# Side-chain replacements in a nanobody against a SWIM zinc finger protein

The target was a SWIM zinc finger family protein from Acinetobacter johnsonii.

Target sequence: MSSLINFLSRFSNATLQRSLSYAKHIDRETIEFFEENDDVTMYAQIEGTDYYDTAITYNLKKDRLIDDDCTCPVGYNCKHAAALARLFFQEYRQEFQQRYADSQS

Starting nanobody, numbered sequentially along the chain: QVQLVESGGGLVRTGGSLRLSCAASGSDVHLSKYKWYRQAPGLQREWIATIGMSKRREYASSVEGRFTGSRENEETVYLYLNNLEPEDTAVYYCEVIVYRLGASYWGQGTQVTVSS

Predicted starting complex, target first:
């Protein structure tokens, strides 16, 4: 719980509250990952007023989010990116961290 | 599978303006962000602007207020260079990060020369 709060700290409390209802609107069939250096980018489509393309970038070494982007009117630091970041932390982060730790031995 | 071409560089007097363009072609280029960089002789490449998929626009402090980025359409972005100074002389590069391909691509650069 506290680790999730720190992970999401780049988003305002208002944005985090608005993001709660968007978890179910993430189209999980569209989820894609790519890795470049120590960065992992997660992409998905998220349904809001329209369909929005959303990406977040996570740094393995720093263990934190370093960027996000979205096609919604806000463009970044938006509720869609916050929802995607929450999903990443809850379902994917531990696997990426484990693989990263193994590669450092 | 993505090709990226910068253009619009040239010679301009101090106080003048130029419009640089970055045209990307290939798969899924509409889901991308663009970054502009410049490299003056003998110096390291410097980030100067980020243009997100929609409204996001970010600039280095050295150019903020003088340079403006825009997306013309899904495949083309512009960087408007205004009130140019001799210190802006550099090769300007565009990088496109294409989210659905998981990769970034670079152009060959376009020379900007600002005369006194």
């Amino acid at each position: 719980m506290s680790s999730l709060i720190n992970f999401l700290s780049r988003f305002s409390n208002a944005t985090l509250q608005r993001s709660l209802s968007y978890a179910k609107h993430i189209d999980r069939e569209t989820i894609e990952f790519f890795e470049e250096n120590d960065d992992v980018t997660m992409y998905a489509q998220i349904e809001g007023t329209d369909y929005y393309d959303t990406a977040i970038t996570y740094n393995l070494k720093k263990d934190r989010l370093i960027d996000d982007d979205c096609t919604c009117p806000v463009g970044y630091n938006c509720k869609h990116a916050a929802a995607l970041a929450r999903l990443f932390f809850q379902e994917y982060r531990q696997e990426f961290q484990q693989r990263y730790a193994d590669s450092q031995s | 599978q993505v090709q990226l071409v910068e253009s619009g560089g040239g010679l301009v007097r101090t106080g003048g303006s130029l419009r640089l363009s970055c045209a990307a072609s290939g798969s899924d280029v509409h889901l991308s962000k663009y970054k502009w960089y410049r490299q003056a002789p003998g110096l390291q490449r410097e980030w100067i602007a980020t243009i997100g998929m929609s409204k996001r626009r970010e600039y280095a402090s050295s150019v903020e207020g003088r340079f403006t980025g825009s997306r013309e359409n899904e495949e083309t972005v512009y960087l408007y260079l205004n009130n140019l100074e001799p210190e802006d002389t550099a090769v300007y590069y565009c990088e496109v990060i294409v989210y659905r391909l998981g990769a970034s691509y670079w152009g060959q650069g376009t020379q900007v020369t600002v005369s006194s």

None of these binders was made or assayed, and every structure and effect on binding described here is a prediction.

Round 1. The binder's Leu31 in CDR1 was changed to Phe, and Ser54 in CDR2 to Val. The leucine had rested against target Tyr43 and Asp53, the serine against target Thr71. The pair was expected to reduce affinity, and the starting design remained the parent. No reliable pose emerged, so crowding by either larger side chain was only a possibility.

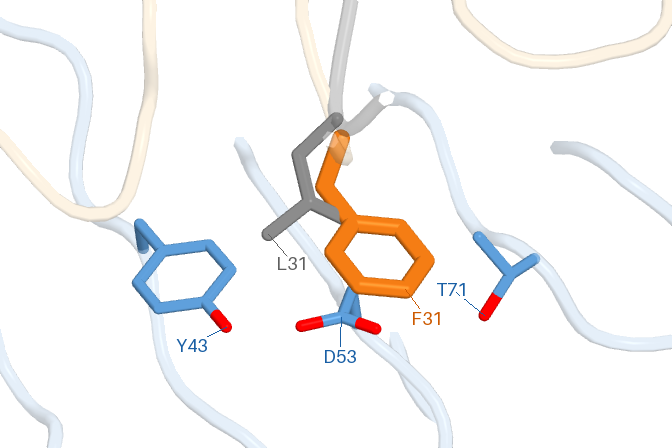
Binder Leu31 to Phe beside target Tyr43, Asp53 and Thr71, with the old side chain gray, the new one orange and target residues blue. Each close-up shows one of several predicted models, with close polar atoms joined by dashes; the description keeps to bonds found in a majority of the models.

Round 2. In the binder's CDR3, Ile97 went to Asp and Tyr99 to Gln. Ile97 had grazed target Phe34, while Tyr99 lay on target Thr41 and Ala55 and hydrogen-bonded to Asp69. The predicted effect was strongly negative. The variant could not be placed with confidence. Both replacements removed nonpolar surface, and Asp97 probably suited an acidic target face poorly.

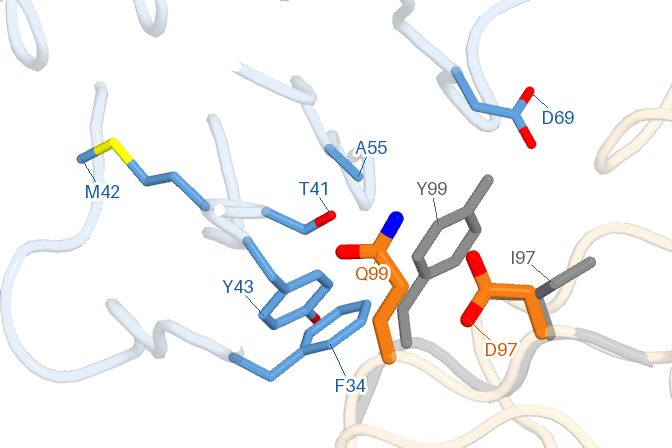
Binder Ile97 to Asp and Tyr99 to Gln, laid onto the parent's pose, near target Phe34, Thr41, Tyr43, Ala55 and Asp69.

Round 3. Three binder replacements came together: Leu31 to Val, Arg56 to Glu and Tyr99 to Thr. Leu31 and Tyr99 had the contacts already described. Arg56, in CDR2, had formed a salt bridge with target Asp67, hydrogen-bonded to the Asp68 backbone and leaned on Tyr76. The set was predicted to diminish binding sharply. No dependable pose was found. Charge reversal beside the target's aspartates was a plausible cause, as was the loss of the tyrosine ring.

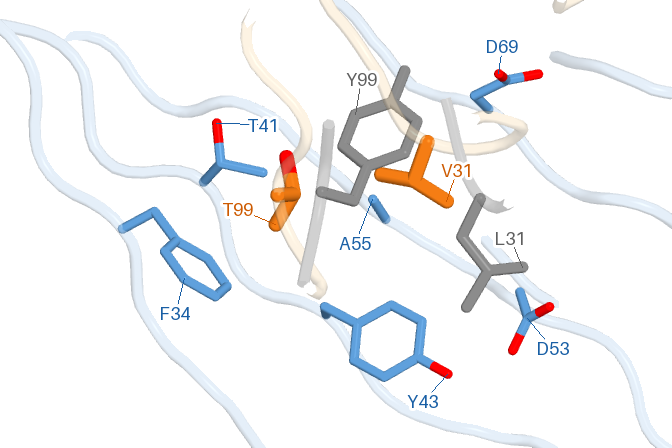
Binder Tyr99 to Thr and Leu31 to Val, with target Thr41, Tyr43, Asp53, Ala55 and Asp69.

Round 4. Binder Leu31, against target Tyr43 and Asp53, became Ile, and binder Ser54, against target Thr71, became Gly. This pair was expected to enhance affinity, and the variant became the parent. Ile31 kept both contacts, and the Gly54 backbone hydrogen-bonded to target Asp69. Binder Lys35 gained a salt bridge to target Glu36 as binder Lys33 lost its bridge to target Asp67, and binder Met53 traded target Cys70 for Thr54. Glycine may have let CDR2 settle closer to the target strand, though its effect was not isolated.

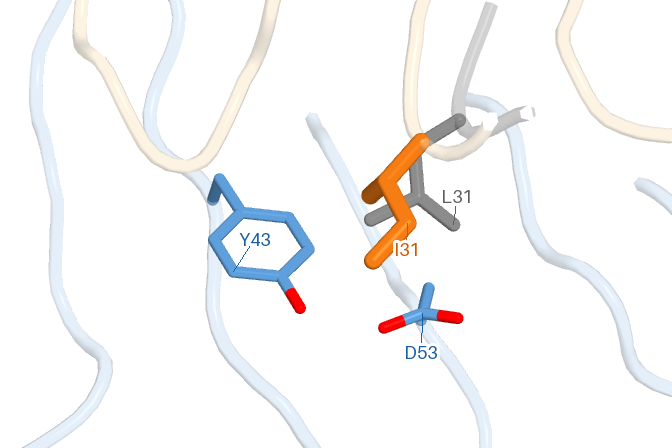
Binder Leu31 to Ile, with target Tyr43 and Asp53.

Round 5. A single replacement took binder Ser104, which touched target Phe34 from CDR3, to Asn. It was predicted to be helpful and was carried forward. Asn104 lay against the same ring and found no new partner, so the contacts did not explain the gain.

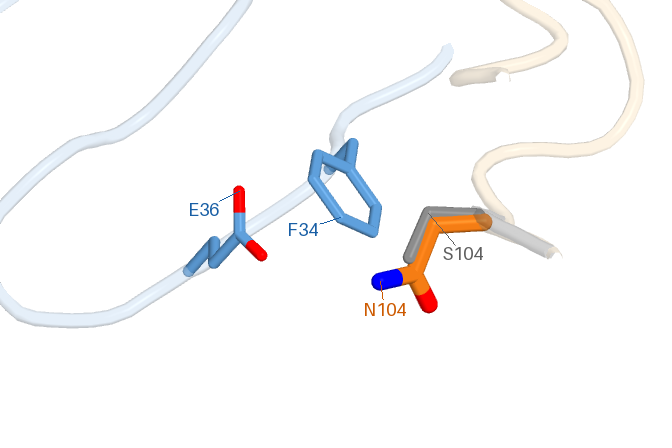
Binder Ser104 to Asn, with target Phe34 and Glu36.

Round 6. The binder's Lys55 went to Leu, Gly102 to Arg and Asn104 to Leu. Lys55, in CDR2, had hydrogen-bonded to the backbone of target Pro73 and touched Gly75. Gly102, in CDR3, had brushed target Phe33 and Phe34, and Asn104 had met Phe34. The combination was predicted to be very harmful. Yet Arg102 lay against both phenylalanines and formed a salt bridge with target Glu32, and Leu104 reached target Glu36 as well as Phe34. Leu55 touched target Pro73 without the hydrogen bond, and binder Gly54 lost its bond to target Asp69. These CDR2 losses may have outweighed the contacts gained.

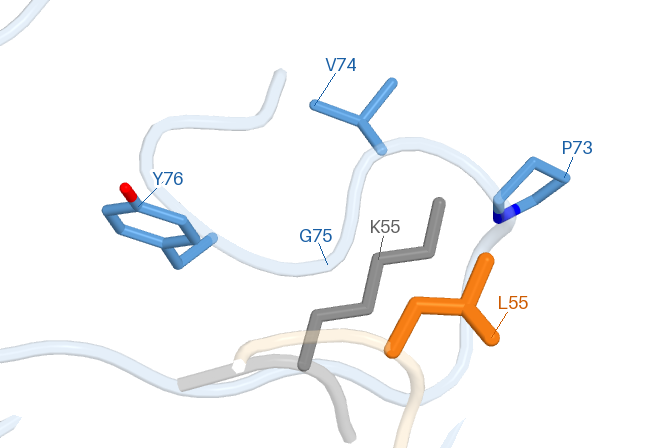
Binder Lys55 to Leu, with target Pro73, Val74, Gly75 and Tyr76.

Round 7. Binder His30, a CDR1 residue with no lasting target contact, was replaced by Ser. The change was expected to reduce affinity, and the parent stood. The serine made no steady contact either, so any cause was probably indirect, perhaps the shape of the loop.

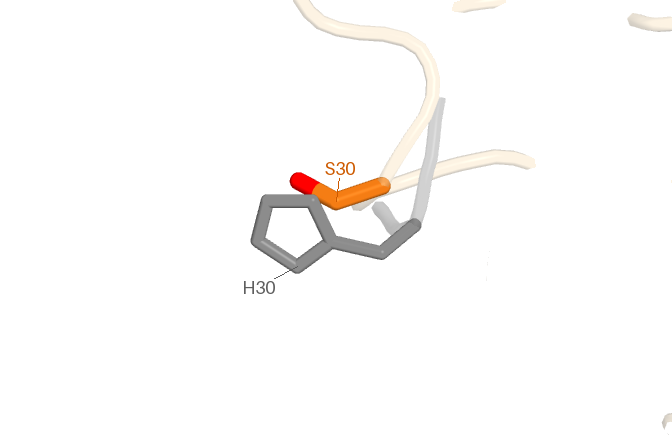
Binder His30 to Ser, with no target residue near enough to be drawn.

Round 8. In CDR3, binder Tyr99 became Lys and Ala103 became Met. The tyrosine had covered target Thr41, Tyr43 and Ala55, while the alanine only skimmed target Phe34. A large negative effect was predicted. The binder shifted, leaving Lys99 on target Thr41 alone and Met103 without a steady partner, while binder Ile31 and Met53 both left target Asp53. A flexible, charged chain probably could not stand in for a broad ring on this uncharged patch.

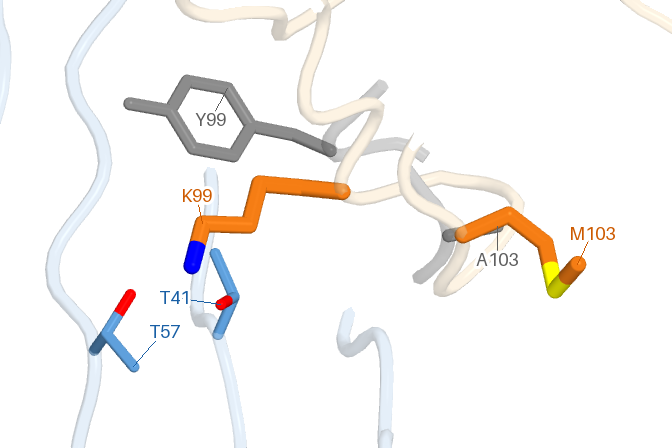
Binder Tyr99 to Lys and Ala103 to Met, with the parent laid onto the new pose, near target Thr41 and Thr57.

Round 9. The binder replacements were Met53 to Lys, Gly54 to Phe and Gly102 to Ile. Met53, in CDR2, had spanned target Asp53, Thr54, Asp69 and Thr71, and its backbone, like that of Gly54, hydrogen-bonded to Asp69. Gly102 had lightly touched target Phe33 and Phe34. Together they were expected to reduce affinity greatly. No trustworthy pose resulted. Bulk at binder position 54 may have blocked the backbone's approach, consistent with round 1, but neither round tested it alone.

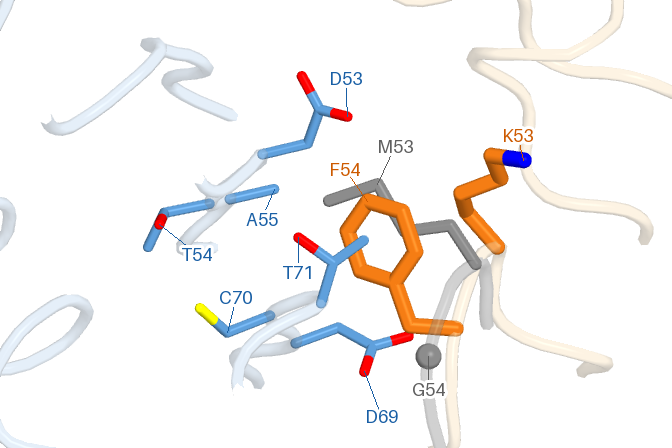
Binder Gly54 to Phe and Met53 to Lys, with target Asp53 to Ala55 and Asp69 to Thr71.

Round 10. Binder Ile31 was changed to Phe and Arg100, in CDR3, to Tyr. Both had rested on target Tyr43, and Ile31 also on target Asp53. The pair was predicted to diminish binding severely. The pose was again uncertain. Two new rings may have crowded the target's tyrosine, and a positive charge had also been removed.

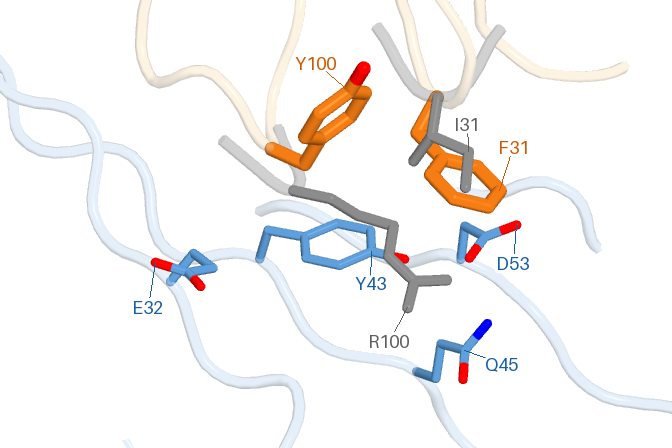
Binder Ile31 to Phe and Arg100 to Tyr, with target Glu32, Tyr43, Gln45 and Asp53.

Round 11. Binder Arg100, lying on target Tyr43, went to Met, and binder Ala103, at the edge of target Phe34, went to Phe. The predicted effect was markedly negative. Met100 kept the tyrosine contact, Phe103 still only grazed its neighbor, and binder Met53 lost target Thr71. Such small differences hardly explained the result, although the arginine's charge may have mattered near so many acidic residues.

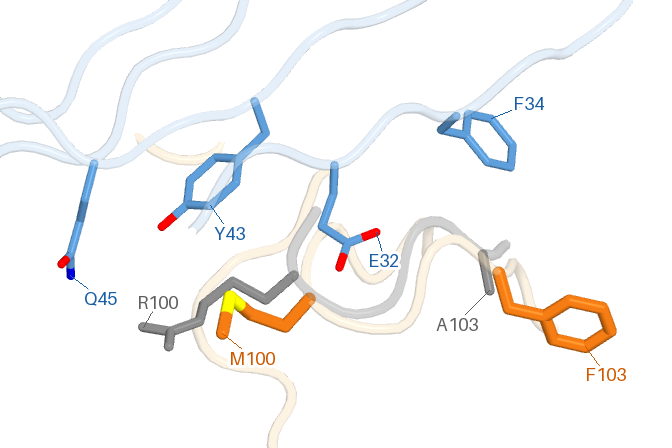
Binder Arg100 to Met and Ala103 to Phe, with target Glu32, Phe34, Tyr43 and Gln45.

Round 12. The binder's Gly52 became Met and Asn104 became Arg. Gly52, in CDR2, had just reached target Asp69, and Asn104 had sat against target Phe34. The variant was predicted to bind much more weakly. Met52 pressed on target Asp69, while Arg104 kept Phe34 and added a salt bridge to target Glu36. The contacts of binder Lys55 and Arg56 were rearranged. Covering a carboxylate with a nonpolar chain may have been costly, and the new salt bridge did not rescue the pair.

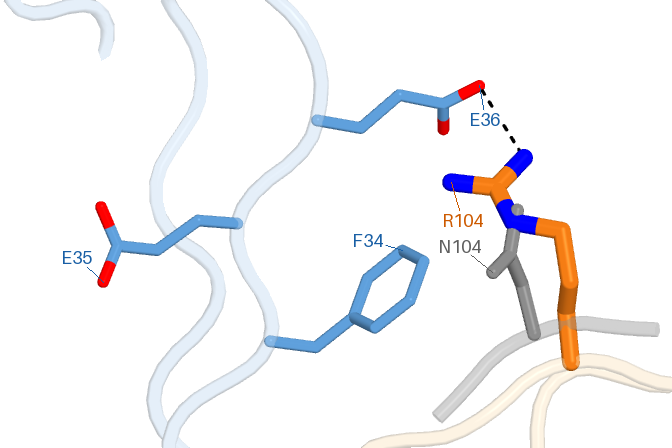
Binder Asn104 to Arg, with target Phe34, Glu35 and Glu36.

Round 13. Binder Tyr34 went to Val, Gly102 to Ala and Asn104 back to Ser. Tyr34, in CDR1, had no steady target contact, Gly102 brushed target Phe33 and Phe34, and Asn104 touched the latter. The set was predicted to boost binding and gave the next parent. Val34 stayed clear of the target, Ala102 also skimmed target Glu32, and Ser104 kept target Phe34. Binder Tyr99 gained that ring too, binder Met53 reached target Ala55, and binder Arg56 regained its bond to the target's Asp68 backbone. Binder Ile31 left target Tyr43 and Asp53. The loops may have been subtly reseated. Since Asn104 had been favored over Ser in round 5, the benefit probably involved the other replacements.

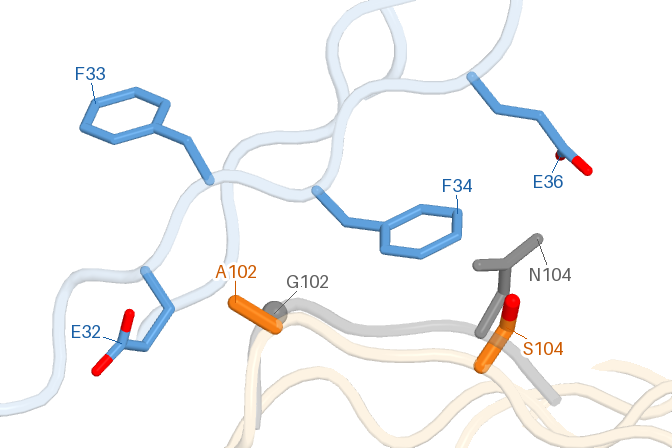
Binder Gly102 to Ala and Asn104 to Ser, with target Glu32, Phe33, Phe34 and Glu36.

Round 14. Within the binder's CDR2, Gly52 became His, Met53 became Arg and Lys55 became Val. Gly52 had grazed target Asp69, Met53 had covered target Asp53, Thr54, Ala55, Asp69 and Thr71, and Lys55 had engaged target Pro73 and Gly75. These replacements were predicted to be highly harmful. His52 met target Asp69 and Arg53 formed a salt bridge with target Asp53, but Val55 had no steady partner. The backbone hydrogen bonds from binder positions 53 and 54 to target Asp69 both vanished, a loss that the new charge pair apparently could not offset.

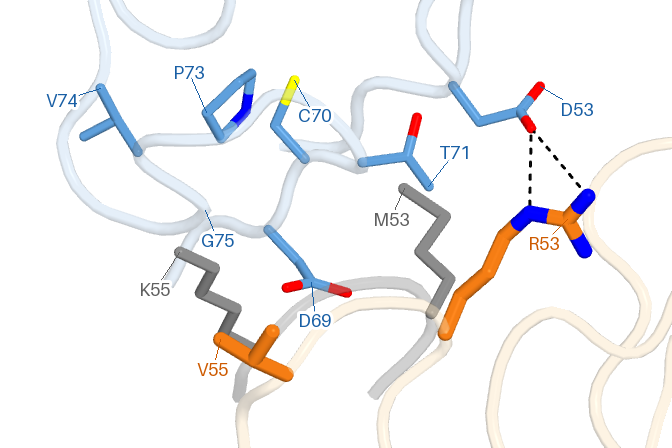
Binder Met53 to Arg and Lys55 to Val, with target Asp53, Asp69, Thr71, Pro73 and Gly75.

Round 15. Binder Gly52, in slight contact with target Asp69, was changed to Asn. Binder Glu95, which held its negative charge near target Glu36 from the base of CDR3, was changed to Arg. The pair was expected to enhance affinity and was kept in the parent. Asn52 settled against target Asp69, and Arg95 formed a salt bridge with target Glu36. Binder Lys35 lost its own bridge there, and binder Met53 left target Ala55 and Thr71. Turning repulsion into attraction was a likely benefit, though a compact amide beside the aspartate may also have helped.

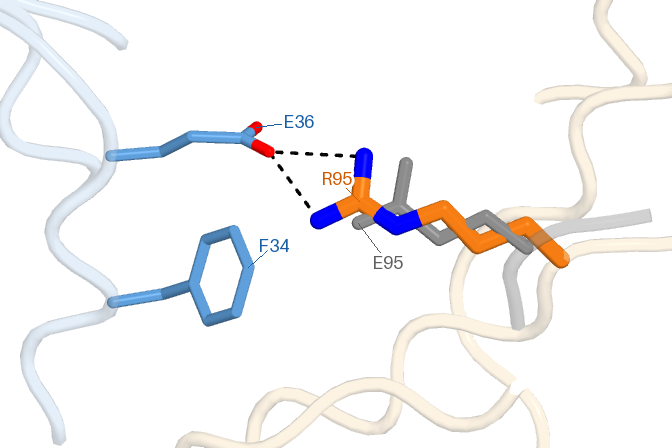
Binder Glu95 to Arg, with target Phe34 and Glu36.

Round 16. The binder's Met53 went to Asn and Arg56 to Ala. Met53 had lain on target Asp53, Thr54 and Asp69, and Arg56 had engaged target Asp67, Asp68 and Tyr76. The predicted effect was negative and large. Asn53 kept the backbone bond to target Asp69 and touched Thr71, but lost the methionine's packing. Ala56 made no steady contact, and binder Tyr99 left target Phe34. The backbone bond was apparently insufficient without the two long side chains.

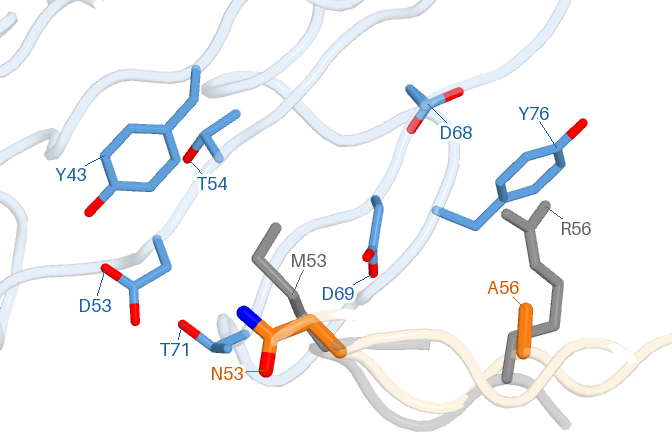
Binder Met53 to Asn and Arg56 to Ala, with target Asp53, Thr54, Asp68, Asp69, Thr71 and Tyr76.

The best design was that of round 15, which had a confidently modelled interface and was predicted to bind far better than the start. It carried Leu31 to Ile, Tyr34 to Val, Gly52 to Asn, Ser54 to Gly, Glu95 to Arg and Gly102 to Ala.

Final sequence: QVQLVESGGGLVRTGGSLRLSCAASGSDVHISKVKWYRQAPGLQREWIATINMGKRREYASSVEGRFTGSRENEETVYLYLNNLEPEDTAVYYCRVIVYRLAASYWGQGTQVTVSS

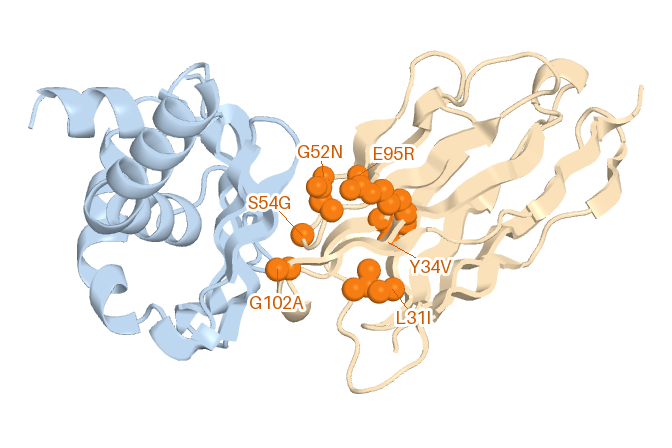
The final complex, with the target pale blue, the binder pale orange and the side chains that differ from the start as orange spheres.

The predictions favored a binder that gripped the target's acidic strands with CDR2 and covered the neighboring aromatic patch with CDR3. In CDR2, this meant a compact polar Asn52, a long nonpolar Met53 and a tiny Gly54, with the last two hydrogen-bonding through their backbones to target Asp69. Lys55 reached the backbone of target Pro73, and Arg56 paired with target Asp67. In CDR3, they favored the nonpolar Ile97 and a small polar residue at 104 against target Phe34, and the ring of Tyr99 across target Phe34, Thr41, Tyr43 and Ala55. Arg95 supplied positive charge to target Glu36, and Arg100 to target Asp53 while hydrogen-bonding to target Tyr43.

The predictions disfavored acidic side chains facing the target's carboxylates, bulk at binder positions 31, 54 and 102 to 104, and the loss of binder His30, Met53, Lys55, Arg56, Tyr99 or Arg100. Of these, only His30 was replaced alone, so the rest were inferences from combinations. New salt bridges were no guarantee of a predicted gain, and the favored designs preserved the CDR2 backbone bonds and the packing around them.